Biochemist: The target is a DUF4280 domain-containing protein from Planctomycetes bacterium Pan216, and the design is a 65-residue minibinder.

Target sequence: MGKPIVVEGAKCACNQEEKSTQKPLKVTSQNVETINDKTVATIMDCIPIANVPSFGTCKILTLQANGAKIPCVPVAAGTWSKGSKMYAINGQPALLESDKLRCAIGGTITVKMNPDNKNVVSD

Starting binder: SEKKKYEKMKRELEKVKDKSPVMKILSDALIKSVKVIKDKKFRIRYMKETFETVMGIEGKKVDLD

Computed backbone of the complex, before any changes:
Amino acid sequence: MGKPIVVEGAKCACNQEEKSTQKPLKVTSQNVETINDKTVATIMDCIPIANVPSFGTCKILTLQANGAKIPCVPVAAGTWSKGSKMYAINGQPALLESDKLRCAIGGTITVKMNPDNKNVVSD
Amino acid sequence: SEKKKYEKMKRELEKVKDKSPVMKILSDALIKSVKVIKDKKFRIRYMKETFETVMGIEGKKVDLD
Repeated sequence: MGKPIVVEGAKCACNQEEKSTQKPLKVTSQNVETINDKTVATIMDCIPIANVPSFGTCKILTLQANGAKIPCVPVAAGTWSKGSKMYAINGQPALLESDKLRCAIGGTITVKMNPDNKNVVSD
Repeated sequence: SEKKKYEKMKRELEKVKDKSPVMKILSDALIKSVKVIKDKKFRIRYMKETFETVMGIEGKKVDLD
């Protein structure tokens, strides 16, 4: 079953954030292809700060700092996992709502909102 | 060249990786992630921008170019 393709306007979250927030995913991997006039994200949209925001207080870093609250350091351990098998832009698989990004600290970042595309899906 | 950038990245990470457990985790993950990224253009961009983010944690500004 296909999953919606992620476009600019999407928000993501980290499962290790102390008080979960949803923050914008920025799309910079390409700027040509759009769905509903929003730029299509790819699995390469995983660069800290440029794409993936600093979330709030990280539970893992806070524990390692003996309880001192340490904010998110969103350094990805690679790219988003999987991507579309059927739709790539300049060799970069389009990002799907079901894809996940591993944080180098140990968290998992997921897409929580994709309001500007609910209907264009891919495998 | 990409090889020169990669070797510089490794040398600079070695200087900071033992300053904290967080820096060791990030340094090791960056090196591992660069090795598995297949797309050359993205691998170079990933290496440069992620390295700058990691070094910034220690207050350092090091250019791989």

Where do they meet?

Structural biologist: Mostly on target loops, including Met44, Cys46 to Ala50, Val73, Val75 to Thr79, Ala104 and Ile105, with Leu61 and Gln64 on a helix. The binder lays its second and third helices across this largely nonpolar surface. Every structure and outcome here is a computed prediction, not a measurement.

Biochemist: Binder Tyr46, in helix 3, touches target Ile47 and hydrogen-bonds to the backbone of target Ala76. Is p.Tyr46Phe a stronger binder, a weaker one, or unchanged?

Structural biologist: Predicted stronger, and it becomes the running best. Phe46 rests against target Ala76, suggesting that the ring can serve here without a hydroxyl.

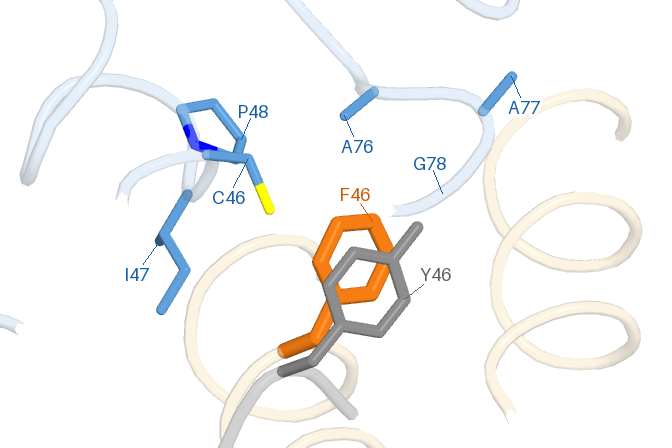
The p.Tyr46Phe site, with the old side chain gray, the new one orange, and target residues including Ile47 and Ala76 blue. Dashes in these pictures mark polar contacts in a single prediction; the discussion ignores those that don't recur across predictions.

Biochemist: Binder Val22, in helix 2, touches target Ile70. Is p.Val22Ala predicted to be the better binder?

Structural biologist: No, far worse, with no reliable placement on the target. Losing two methyl groups probably removes important nonpolar packing.

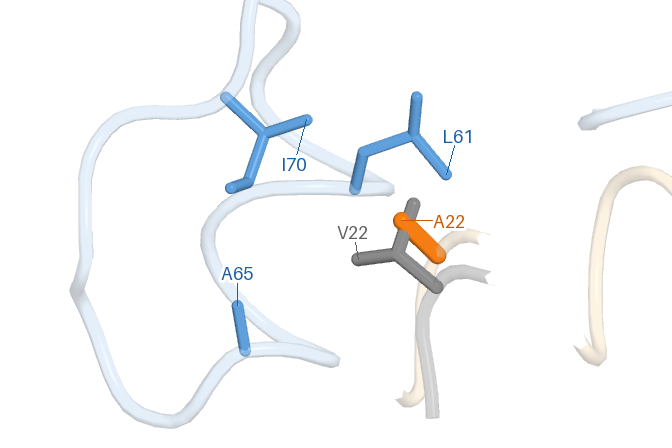
The p.Val22Ala variant overlaid on the earlier pose, near target Leu61, Ala65 and Ile70.

Biochemist: Binder Pro21 grazes target Gln64, while binder Ala29, Phe46 and Glu49 touch target Ala104, Ala76 and Ile47, respectively. Which way, if any, would p.Pro21Thr/p.Ala29Pro/p.Phe46His/p.Glu49Arg move binding?

Structural biologist: Sharply downward in the prediction, leaving no convincing complex. Proline within helix 2 may disrupt it, but these four effects cannot be separated.

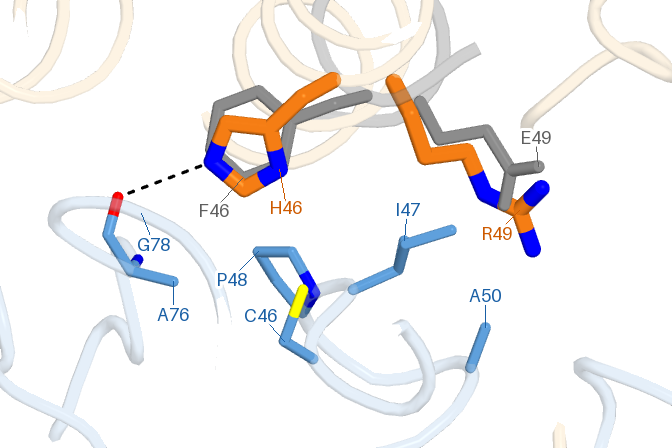
The p.Phe46His/p.Glu49Arg mutations, with target Ile47, Ala50 and Ala76.

Biochemist: Binder Thr53, in helix 3, only brushes target Pro48 and Ile49. Would p.Thr53Val help or hurt?

Structural biologist: It is predicted to help, and joins Phe46 in the running best. Val53 packs against target Ile49. Replacing a hydroxyl with a methyl keeps the shape and probably suits that greasy neighbor better.

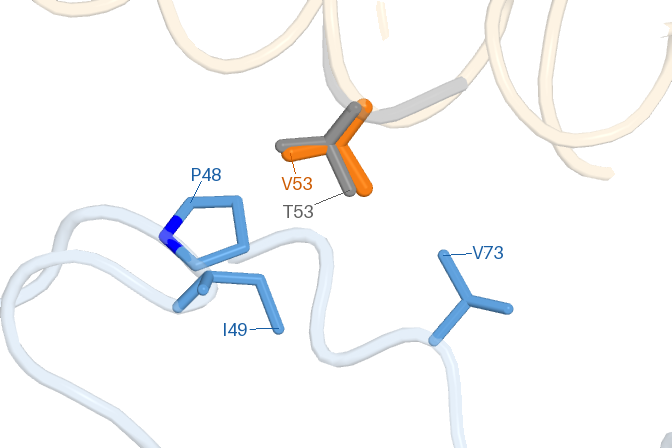
The p.Thr53Val site, with target Pro48, Ile49 and Val73.

Biochemist: Binder Leu26, in helix 2, contacts target Val73 and Ile105. Does p.Leu26Tyr give better affinity than the running best?

Structural biologist: No, poorer predicted affinity. Tyrosine keeps both contacts, adds target Val75 and Ala104, and hydrogen-bonds to the backbone of target Val73. Elsewhere, some contacts form, but binder Ile25, Ser33 and Phe42 lose target Gln64, Ala77 and Thr79, respectively. Accommodating the ring may cost more than it gains here.

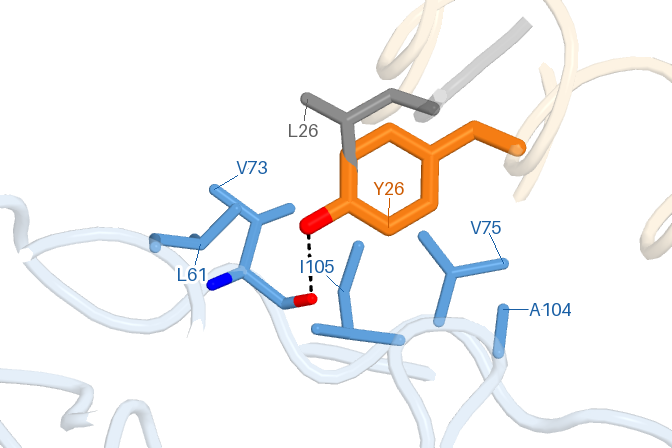
The p.Leu26Tyr site, with target Val73, Val75, Ala104 and Ile105.

Biochemist: Binder Ala29, in helix 2, sits against target Ala104. How would you sort p.Ala29Tyr: stronger, weaker or unchanged?

Structural biologist: Predicted much weaker, without a dependable bound position. There is probably too little room for a ring.

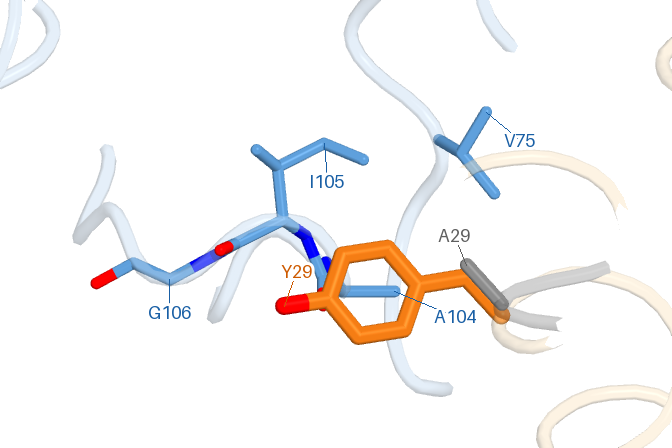
The p.Ala29Tyr variant overlaid on the earlier pose, near target Val75, Ala104 and Ile105.

Biochemist: Binder Ser33, also in helix 2, touches target Ala77 and hydrogen-bonds to the backbone of target Ala76. Is p.Ser33Leu predicted to bind better?

Structural biologist: No, far worse, and its placement becomes uncertain. Leucine's side chain cannot make that bond and probably crowds the target loop.

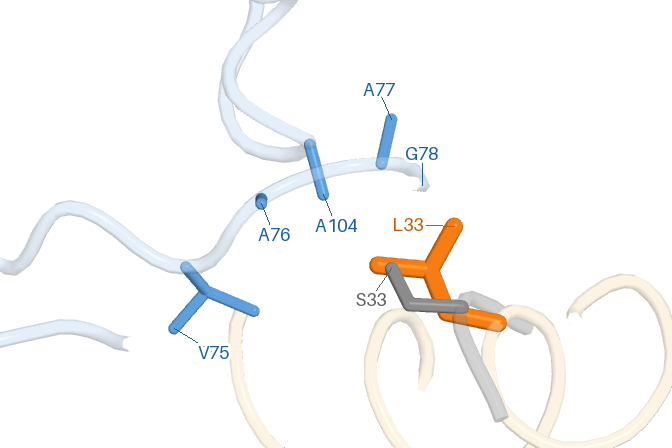
The p.Ser33Leu variant overlaid on the earlier pose, near target Ala76, Ala77 and Gly78.

Biochemist: Binder Val22, loop residue Asp39 and Val53 touch target Leu61, Met44 and Ile49, respectively, and binder Leu30 grazes target Val75. In what direction would p.Val22Ala/p.Leu30Asp/p.Asp39Pro/p.Val53Leu move binding?

Structural biologist: Steeply downward, as modelled, with no trustworthy pose. It includes p.Val22Ala, already damaging alone, so it says little about the other mutations.

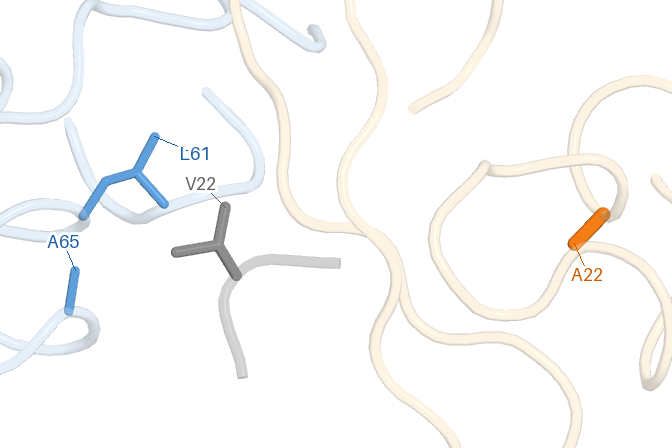
The p.Val22Ala site of this variant overlaid on the earlier pose, near target Leu61 and Ala65.

Biochemist: Binder Phe46 rests on target Ala76. Would p.Phe46His alone help or hurt?

Structural biologist: Hurt badly, the prediction says. Histidine still touches target Ala76, but binder Ser33 loses its hydrogen bond to that residue. A smaller, more polar ring may suit this patch poorly.

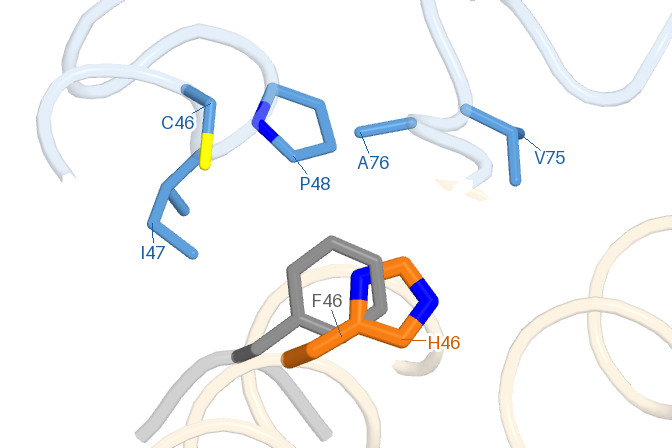
The p.Phe46His site, with target Ile47, Val75 and Ala76.

Biochemist: Binder Met23 has no steady target contact, binder Ile37 grazes target Gly78, and binder Asp39 touches target Met44. Binder Phe42, in helix 3, covers target Met44, Cys46, Ile47 and Thr79. Does p.Met23Ala/p.Ile37Glu/p.Asp39Asn/p.Phe42Glu improve affinity?

Structural biologist: No, predicted affinity is far poorer, and no clear complex emerges. Trading a broadly packed ring for a charge is a plausible cause, though it is not isolated.

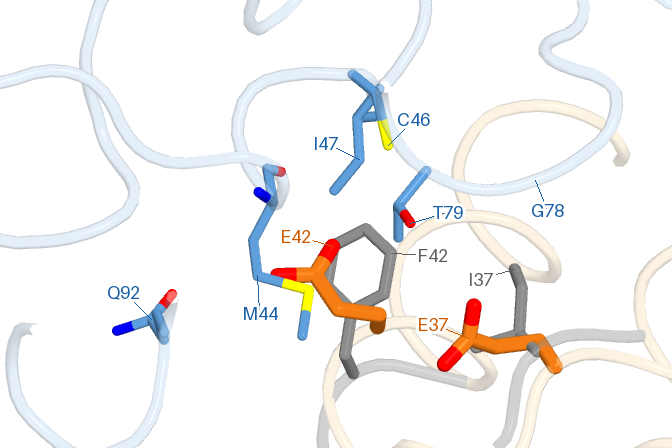
The p.Ile37Glu/p.Phe42Glu mutations overlaid on the earlier pose, near target Met44, Ile47, Gly78 and Thr79.

Biochemist: Binder Val22, Asp39, Val53 and Ile57 touch target Leu61, Met44, Ile49 and Val73, respectively. Which bin takes p.Val22Asp/p.Asp39Ile/p.Val53Tyr/p.Ile57Phe: stronger, weaker or unchanged?

Structural biologist: Much weaker by prediction, with no settled placement. A charge beside target Leu61 or two bulky rings on helix 3 could be responsible.

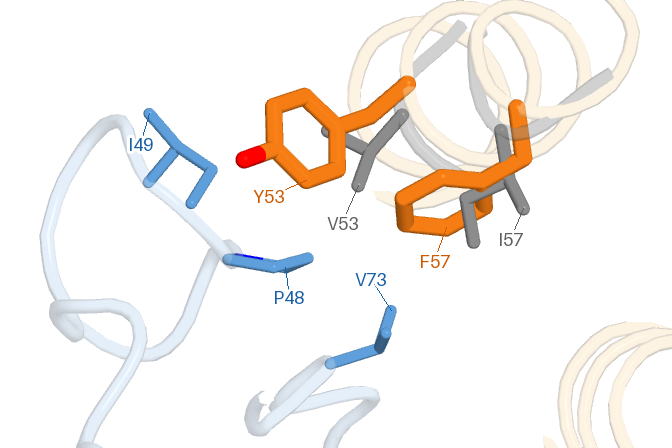
The p.Val53Tyr/p.Ile57Phe mutations overlaid on the earlier pose, near target Pro48, Ile49 and Val73.

Biochemist: Binder Val22, Val53 and Ile57 have those same partners, and binder Leu26 touches target Val73 and Ile105. Is p.Val22Ala/p.Leu26Ile/p.Val53Ile/p.Ile57Met predicted to be better?

Structural biologist: No, far worse, lacking a credible pose. Everything stays nonpolar, but p.Val22Ala may again be enough to explain it.

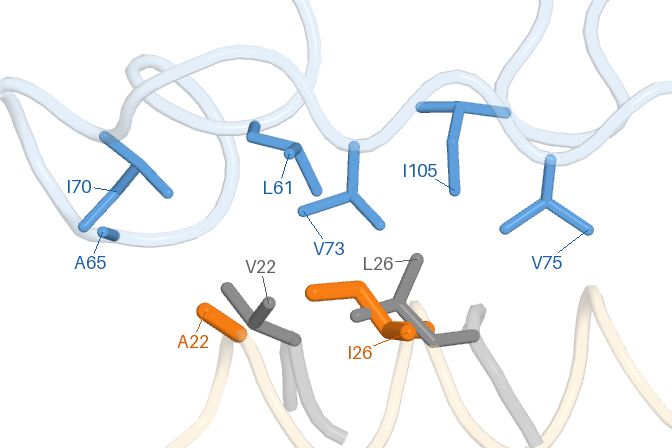
The p.Val22Ala/p.Leu26Ile mutations, with target Leu61, Ile70, Val73 and Ile105.

Biochemist: Binder Ser33 bonds to target Ala76, binder Asp39 and Phe42 share target Met44, and binder Thr50 touches target Pro48 and Val75. Which way would p.Ser33Ile/p.Asp39Asn/p.Phe42Glu/p.Thr50Ile move binding?

Structural biologist: Far downward in the prediction, with the binder's position unresolved. Losing serine's hydroxyl or phenylalanine's ring could each contribute.

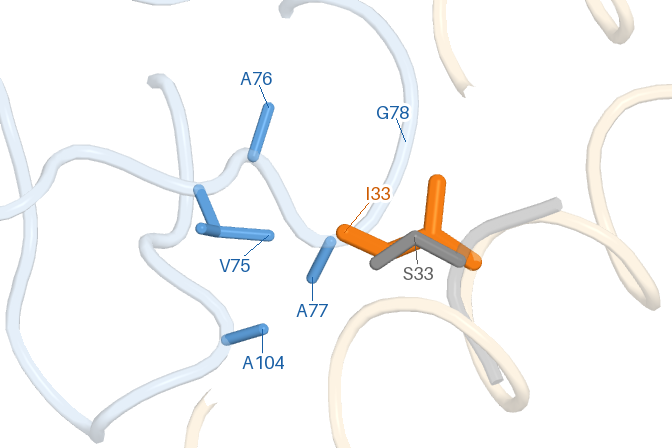
The p.Ser33Ile site overlaid on the earlier pose, near target Ala76, Ala77 and Gly78.

Biochemist: Binder Lys5, in helix 1, makes no lasting target contact. Binder Ile25 touches target Gln64, binder Leu26 meets target Val73 and Ile105, and binder Phe46 meets target Ala76. Would p.Lys5Leu/p.Ile25Leu/p.Leu26Tyr/p.Phe46Tyr help or hurt?

Structural biologist: It is predicted to help, and all four mutations enter the running best. Leu5 stays off the interface, Leu25 reaches target Ile105, Tyr26 spans target Val73, Val75, Ala104 and Ile105, and Tyr46 takes over target Cys46 and Ile47 from binder Phe42. Binder Ala29 gains target Ala77, which binder Ser33 leaves while adding a backbone hydrogen bond to target Gly78. Each tyrosine was the poorer choice when compared singly, so context probably matters, but no single mutation can take the credit.

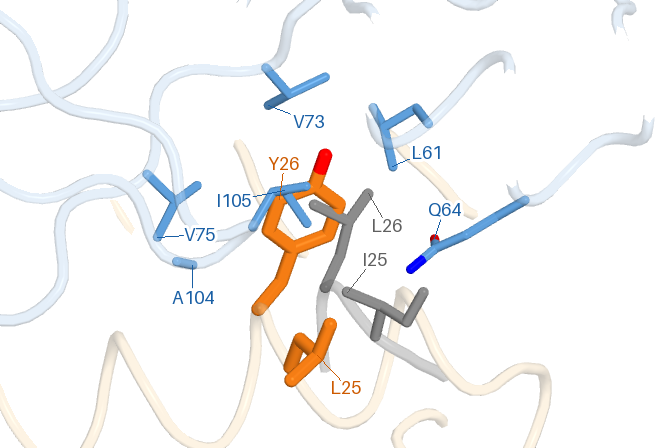
The p.Ile25Leu/p.Leu26Tyr mutations, with target Gln64, Val73, Val75, Ala104 and Ile105.

Biochemist: Binder Arg45, in helix 3, touches target Ile47 and hydrogen-bonds to the backbone of target Thr28. Does p.Arg45Glu give better affinity than the running best?

Structural biologist: No, far poorer computed affinity, with no reliable docking. Glutamate is shorter and oppositely charged, so it probably cannot replace arginine as a hydrogen-bond donor.

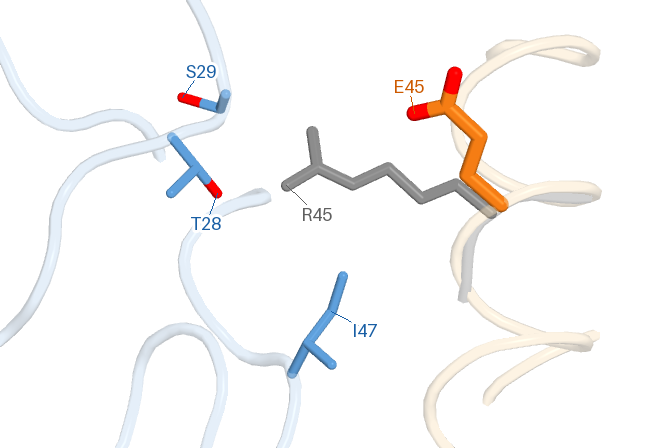
The p.Arg45Glu variant overlaid on the earlier pose, near target Thr28, Ser29 and Ile47.

Biochemist: Binder Ile57, in helix 3, leans on target Val73. Is p.Ile57Leu stronger, weaker or unchanged?

Structural biologist: Predicted weaker. Leucine keeps that contact, while binder Ala29 loses target Ala77. The different branching may shift the fit, but the contacts do not fully explain it.

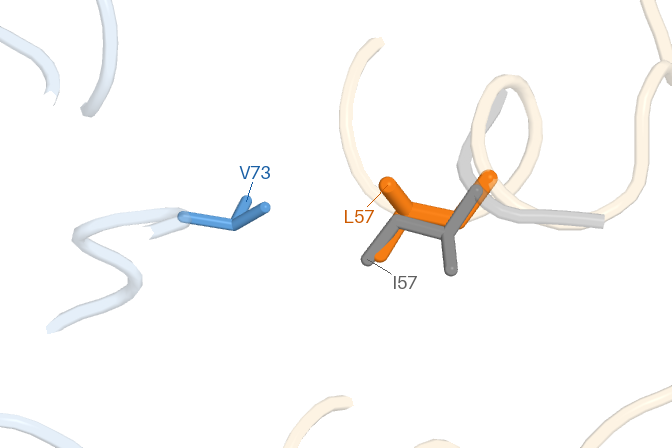
The p.Ile57Leu site, with target Val73.

Biochemist: Binder Tyr26 covers target Val73, Val75, Ala104 and Ile105. Is p.Tyr26Val predicted to be the better binder?

Structural biologist: No, far worse. Valine reaches only target Val73 and Ile105. Despite some gains elsewhere, binder Ala29 and Ser33 lose target Ala77 and Gly78, respectively. Valine seems too small for this patch.

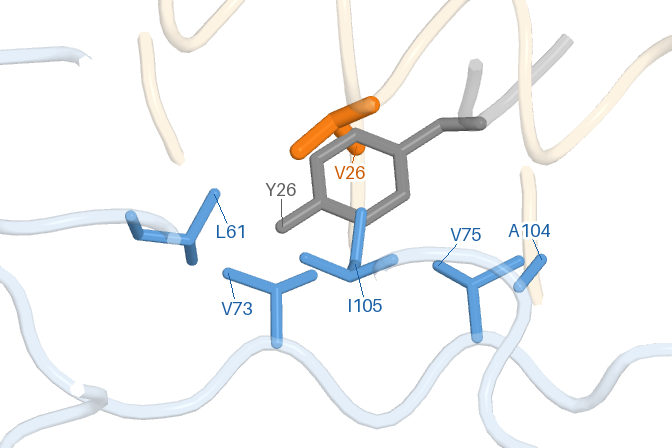
The p.Tyr26Val site, with target Val73, Val75, Ala104 and Ile105.

Biochemist: Binder Glu49, in helix 3, lies against target Ile47. In what direction, if any, would p.Glu49Asp move binding?

Structural biologist: Strongly downward, as predicted. Aspartate keeps that contact and binder Thr50 gains target Val75, but binder Ala29, Ser33 and Ile37 lose packing against target Ala77, Gly78 and Thr79, respectively. The charge is unchanged, so shorter reach or aspartate's poorer fit in helices may be responsible.

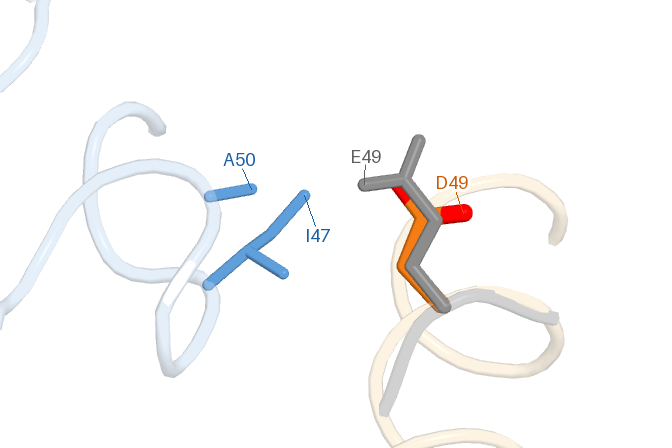
The p.Glu49Asp site, with target Ile47 and Ala50.

Biochemist: Which design is best overall?

Structural biologist: The one carrying p.Lys5Leu/p.Ile25Leu/p.Leu26Tyr/p.Thr53Val, with position 46 back to its original tyrosine. It is predicted to bind far better than the start, with a confidently modelled interface.

Final binder: SEKKLYEKMKRELEKVKDKSPVMKLYSDALIKSVKVIKDKKFRIRYMKETFEVVMGIEGKKVDLD

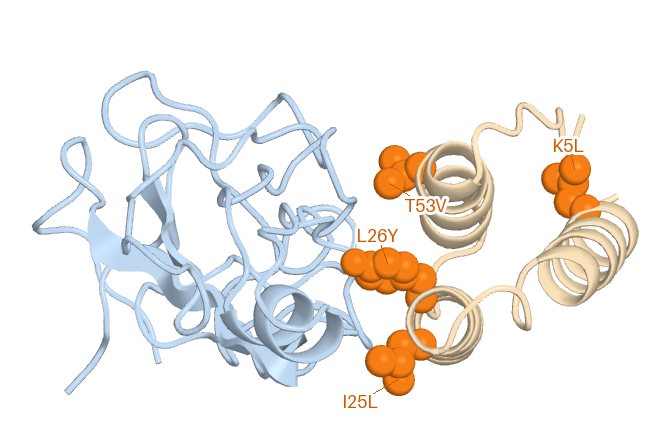
The whole final complex, with the target pale blue, the binder pale orange and the side chains that differ from the start as orange spheres.

Biochemist: What does this target want from a binder?

Structural biologist: The predictions favor closely fitted nonpolar packing plus hydrogen bonds to the target's loop backbone. On binder helix 2, that means Val22 against target Leu61, and Tyr26, in the company of Leu25 and Tyr46, over the patch around target Val73 and Ile105. Binder Ala29 is best kept small, and Ser33 small and able to bond to target Ala76 and Gly78.

On binder helix 3, they favor Phe42 against target Met44, Arg45 reaching target Thr28, phenylalanine or tyrosine at 46 depending on context, and Glu49 along target Ile47. The branched, nonpolar Val53 and Ile57 of the binder meet target Pro48 and Val73.

They disfavor alanine at binder position 22, valine at 26, bulk at 29 or 33, charge reversal at 45 and histidine at 46. An acid at 42 is suspect, though it appears only alongside other mutations. Even conservative swaps, aspartate at 49 or leucine at 57, weaken predicted binding.